# Substitutions in a nanobody against an Evansella SRPBCC family protein

The starting design was a nanobody (VHH) modelled against several strands and a neighbouring acidic loop of its target, an SRPBCC family protein from Evansella. All structures and binding outcomes here were computed predictions, and none was measured in an assay.

Target sequence: MAKGRFEYKTVIKKDRRLVWDFFSDPANLQKITSFPRVQVIRDSEQEERIKIKLNFFLFRITWYAVITEKRDQDYFIDEGDNLPFPLRHWKHTHQFESSGTGTIMTDKVEYRAFAPDFLVKMMLILMFKSREKKIRSIFRWI

Starting nanobody, numbered sequentially rather than by an antibody scheme: QVQLVESGGGLVQAEGSLRLSCLVSGDTFSRKVVGWYRQAPGKQREFVARILNSGSTSYADSVRGRFTISKDNSKKTLYLQMGSLQPEDTAVYYCRLGLSDGYWGQGTQVTVSS

The binder's CDR2 faced the acidic loop, with Arg50 and Ser58 both engaging target Glu48. Binder Val33, Leu52 and Asn53 gathered around target Thr68, while CDR3 lay against target Val66, Gly80, Asp81 and His89. Each trial made one substitution in the reference, meaning the best binder design up to that point.

## Trial 1: p.Ser100Tyr

Ser100 in CDR3 hydrogen-bonded to the backbone of target Gly80 and to target His89, and rested against target Leu83. Replacing it with tyrosine reduced predicted binding. The variant could not be placed reliably, perhaps because a bulky ring did not fit where serine made short polar contacts.

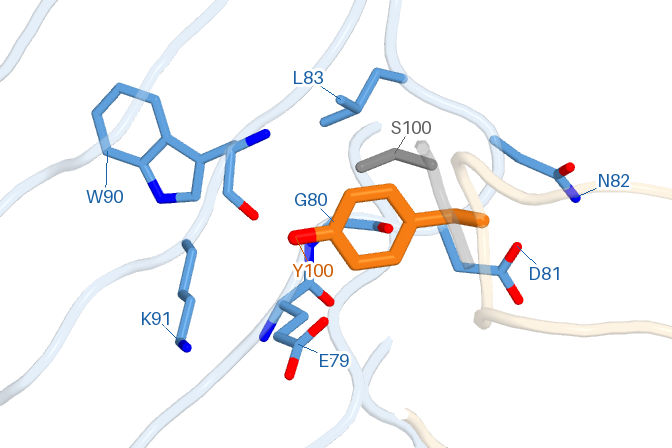
The p.Ser100Tyr variant laid onto the reference pose, with the old side chain gray, the new one orange and target residues including Gly80 and Leu83 blue. In every panel, a dashed line is a polar contact in that particular model; some don't hold up in repeat predictions, and the text doesn't count them.

## Trial 2: p.Leu99Phe

Phenylalanine replaced CDR3 Leu99, which made a hydrophobic contact with target Val66. Computed binding went down. No dependable pose emerged, but a larger, wholly nonpolar side chain may have been poorly suited to the acidic residues nearby.

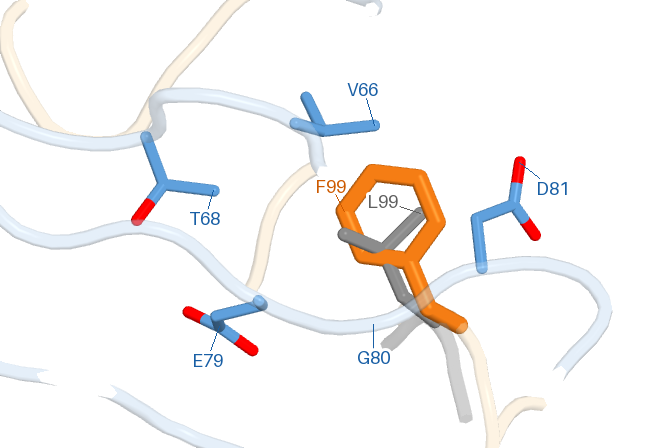
The p.Leu99Phe substitution beside target Val66, Thr68 and Asp81.

## Trial 3: p.Leu52Gln

Leu52 in CDR2, lying against target Glu48 and Thr68, became glutamine. Predicted binding was essentially unchanged, and the reference was kept. Gln52 still touched Thr68 and hydrogen-bonded to the backbone of target Ile67, while binder Asp61 gained a backbone hydrogen bond to target Glu45. These gains may have offset the lost packing against Glu48.

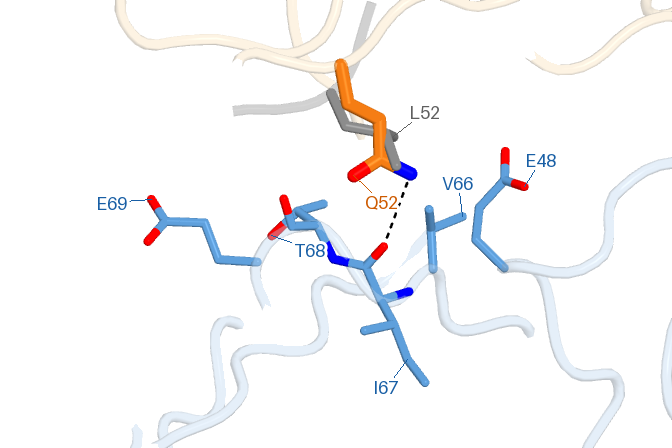
The p.Leu52Gln substitution with target Glu48, Ile67 and Thr68.

## Trial 4: p.Arg96His

Histidine took the place of CDR3 Arg96, which formed a salt bridge with target Asp81. The variant scored below the reference. Its placement was uncertain; histidine, shorter and mostly uncharged, probably could not maintain the charge pair.

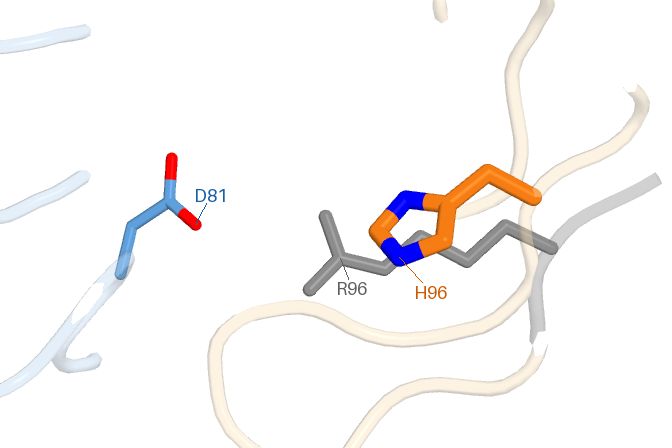
The p.Arg96His substitution near target Asp81.

## Trial 5: p.Leu52Ile

Binder Leu52, in contact with target Glu48 and Thr68, was exchanged for its isomer isoleucine. The modelled interface improved greatly, and this design became the reference.

Ile52 touched the same two residues. The backbone hydrogen bond from binder Asp61 to target Glu45 appeared again, but it had also accompanied glutamine without a net benefit, so the contacts did not explain the gain. Isoleucine branches closer to the backbone and may have fitted the strand surface more snugly.

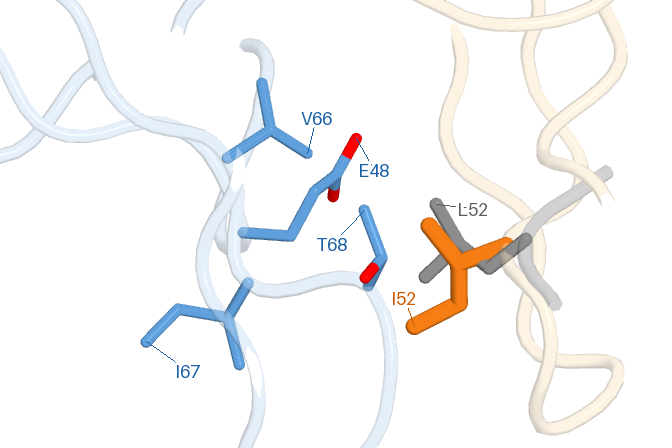
The p.Leu52Ile substitution with target Glu48, Val66, Ile67 and Thr68.

## Trial 6: p.Tyr59Asp

Tyr59 in CDR2, which only grazed target Glu45, became aspartate. The modelled interaction got much weaker. Asp59 made the same marginal contact. An added negative charge near the acidic loop, or loss of a ring that supported CDR2, could have been responsible.

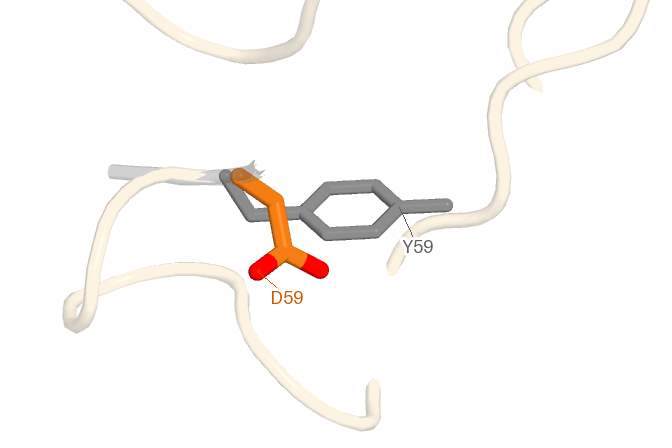
The p.Tyr59Asp substitution, with no target residue close enough to draw.

## Trial 7: p.Arg96Tyr

Binder Arg96, the salt-bridge partner of target Asp81, was changed to tyrosine. Computed binding fell sharply. The prediction settled on no reliable arrangement, plausibly because a rigid, neutral ring offered neither the charge nor the flexibility of arginine.

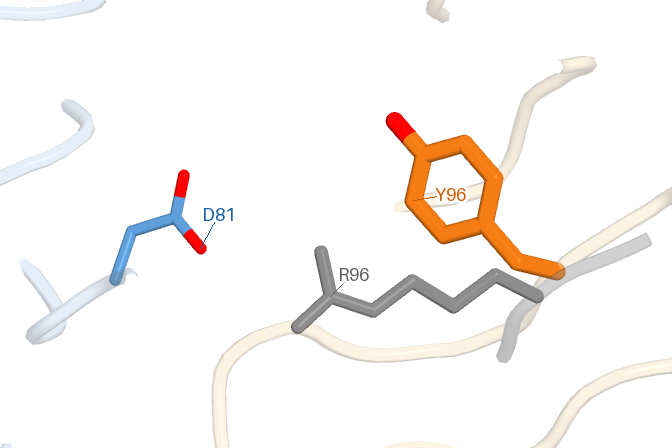
The p.Arg96Tyr substitution near target Asp81.

## Trial 8: p.Leu99Asp

Aspartate replaced binder Leu99, which in this reference touched both Val66 and Asp81 of the target. The variant scored far below the reference. Its pose was unresolved, but a short carboxylate would probably cover Val66 poorly and be repelled by Asp81.

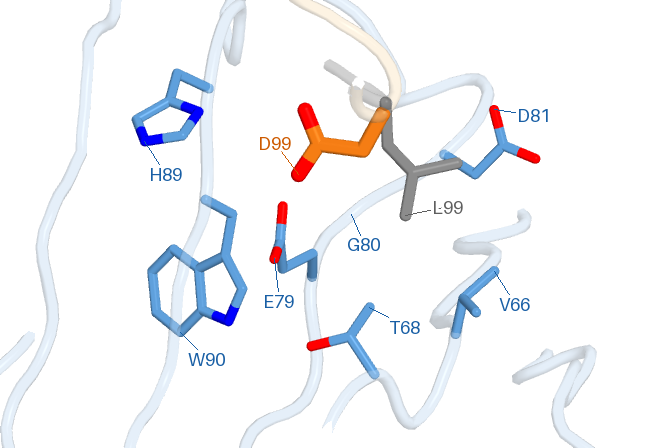
The p.Leu99Asp variant laid onto the reference pose, with target Val66, Glu79 and Asp81.

## Trial 9: p.Tyr59Asn

Binder Tyr59, at the fringe of target Glu45, was replaced by asparagine. Predicted binding was reduced. Asn59 also just brushed Glu45, so contacts gave no explanation. The neutral amide cost less than aspartate had, suggesting that losing the ring and adding a negative charge carried separate penalties.

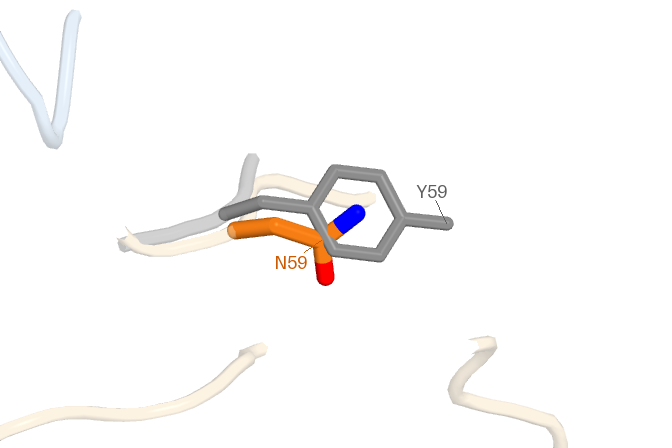
The p.Tyr59Asn substitution, with no target residue within drawing distance.

## Trial 10: p.Ser100Tyr

Tyrosine was tried again at binder Ser100, now alongside Ile52; the serine still contacted target Gly80, Leu83 and His89. The modelled interface deteriorated markedly. Once more there was no trustworthy pose, consistent with limited room beside the target backbone.

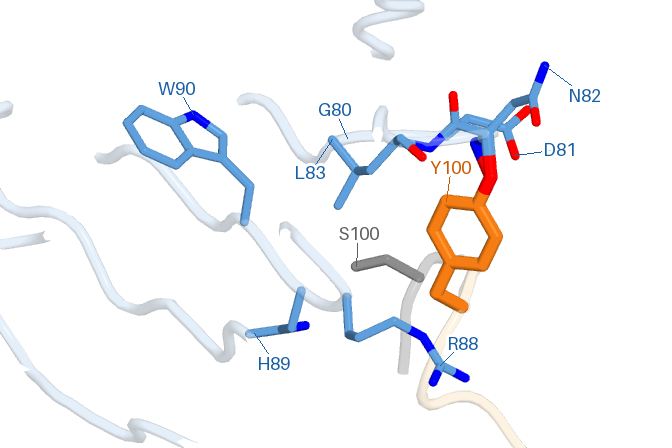
The p.Ser100Tyr substitution with target Gly80, Leu83 and His89.

## Trial 11: p.Leu99Glu

Binder Leu99, set against target Val66 and Asp81, became glutamate. Predicted binding was greatly reduced. Glu99 reached target Val66, Thr68 and Glu79 but brought its negative charge close to Asp81, and binder Asn53 lost its backbone hydrogen bond and packing with Thr68. As with aspartate, charge repulsion was the likely cause.

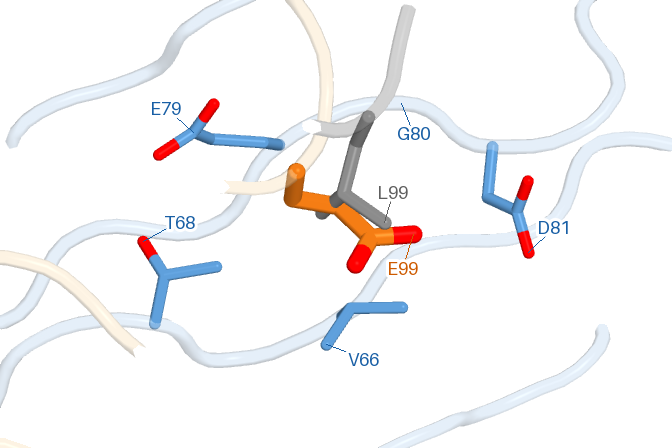
The p.Leu99Glu substitution among target Val66, Thr68, Glu79 and Asp81.

## Trial 12: p.Asn53His

Asn53 in CDR2 shared a backbone hydrogen bond with target Thr68 and leaned on both it and target Glu69. With histidine in its place, computed binding went down. His53 kept the backbone bond and added a hydrogen bond to Glu69, but no longer packed against Thr68. The new bond apparently did not make up for a poorer fit along the strand.

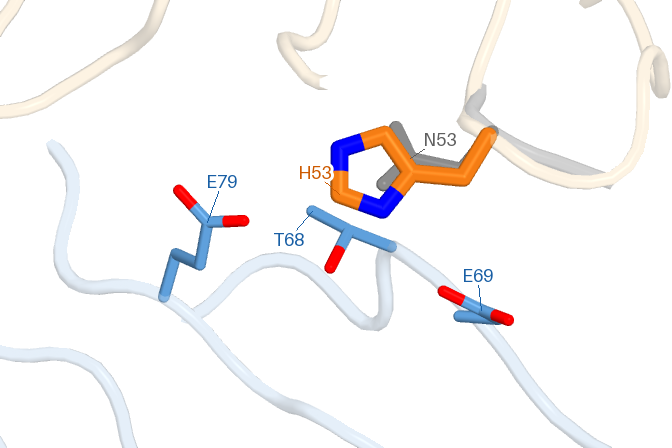
The p.Asn53His substitution with target Thr68, Glu69 and Glu79.

## Trial 13: p.Arg96Pro

Proline replaced binder Arg96, which paired with target Asp81. The modelled interaction got weaker. Pro96 had no consistent target contact, and the binder shifted. Its Ser100 exchanged hydrogen bonds with target Gly80 for one with Asp81, and its Asp101 came close to that same acid. Loss of the positive charge probably contributed, and proline may also have reshaped CDR3.

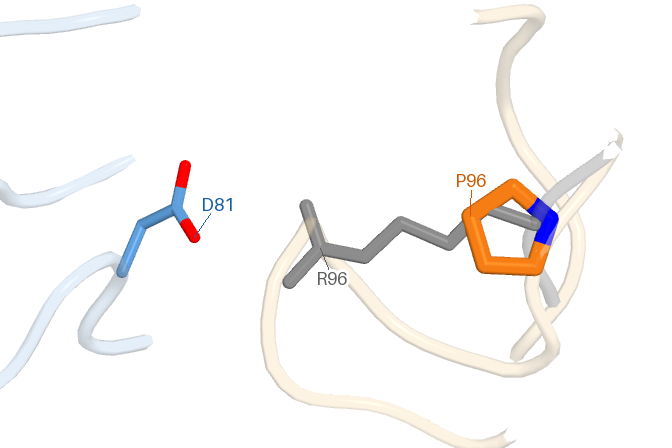
The p.Arg96Pro substitution near target Asp81.

## Trial 14: p.Tyr59Pro

Binder Tyr59, with its glancing contact on target Glu45, was changed to proline. Computed binding dropped steeply. Pro59 made no lasting contact with the target, although binder Arg64 gained a salt bridge with target Glu47. Proline removed both the aromatic ring and a backbone hydrogen-bond donor, which may have distorted this end of CDR2.

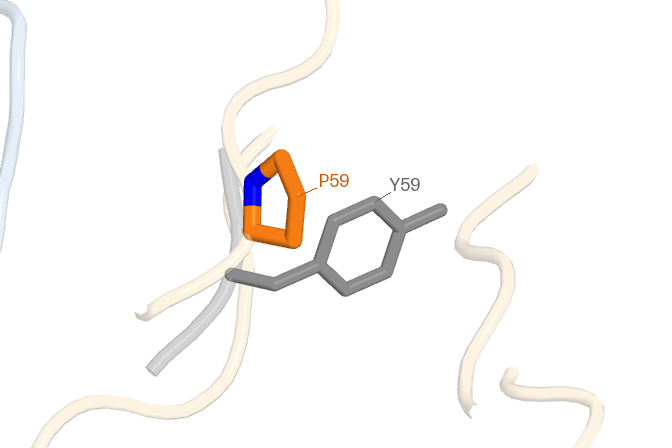
The p.Tyr59Pro substitution, with no target residue near enough to show.

## Trial 15: p.Leu99Tyr

Tyrosine replaced binder Leu99, which rested on target Val66 and Asp81. Predicted binding was improved, and the substitution was carried forward.

Tyr99 spanned target Val66, Thr68, Glu79 and Asp81 and hydrogen-bonded to Asp81. The binder moved, and its Arg31 gained a salt bridge with target Glu69. Binder Arg50 now touched target Val66, losing both its salt bridge with target Glu48 and its proximity to the like-charged target Arg49. Binder Asn53 lost its backbone bond with Thr68.

Tyrosine plausibly suited this mixed surface by combining a ring for packing with a hydroxyl for the acid. Phenylalanine lacked that hydroxyl, although it was tested before Ile52 was present, so the comparison was imperfect.

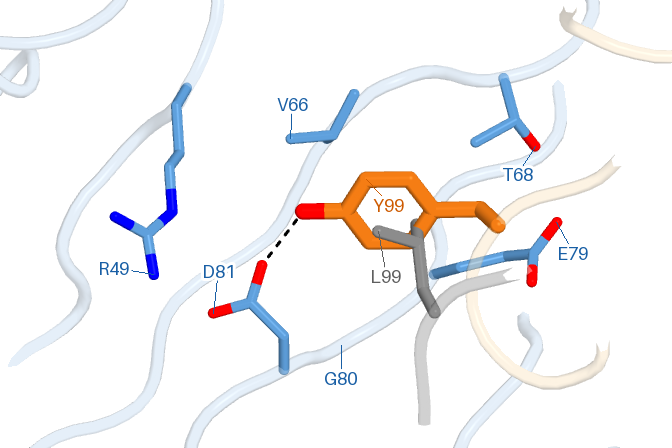
The p.Leu99Tyr substitution with target Arg49, Val66, Thr68, Glu79 and Asp81.

## The design with p.Leu52Ile and p.Leu99Tyr

The best design carried these two substitutions. It scored far above the start, and its interface was predicted with confidence.

Final sequence: QVQLVESGGGLVQAEGSLRLSCLVSGDTFSRKVVGWYRQAPGKQREFVARIINSGSTSYADSVRGRFTISKDNSKKTLYLQMGSLQPEDTAVYYCRLGYSDGYWGQGTQVTVSS

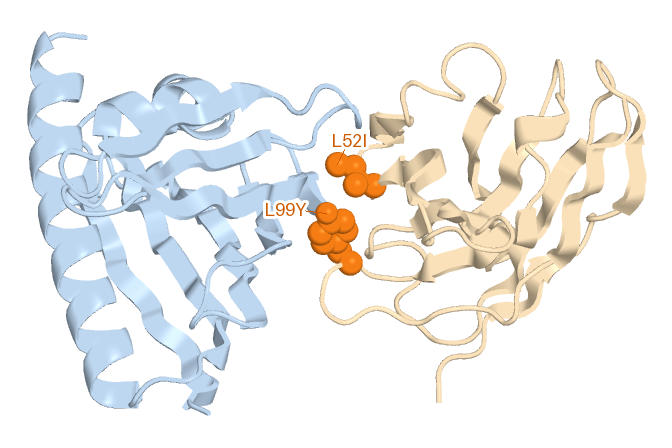
The whole final complex, with the target pale blue, the binder pale orange and the side chains of Ile52 and Tyr99 as orange spheres.

## What the target wants from a binder

The predictions favored isoleucine at binder position 52, against target Ile67 and Thr68, and tyrosine at 99, covering target Val66 and bonding to target Asp81. Around this core, binder Arg31 and Arg64 paired with target Glu69 and Glu47, respectively, and binder Arg50, Ser58 and Asp61 hydrogen-bonded to the acidic loop.

They also favored keeping the small polar binder residues Asn53, finally bonded to target Lys70 and Tyr75, and Ser100, finally bonded to target Glu79. Binder Tyr59, whose backbone bonded to target Glu47, outscored every replacement tried. So did binder Arg96, although its salt bridge was not among the final contacts.

The predictions disfavored acids or phenylalanine at binder position 99, tyrosine at 100, histidine at 53, and removal of the ring at 59 or the arginine at 96.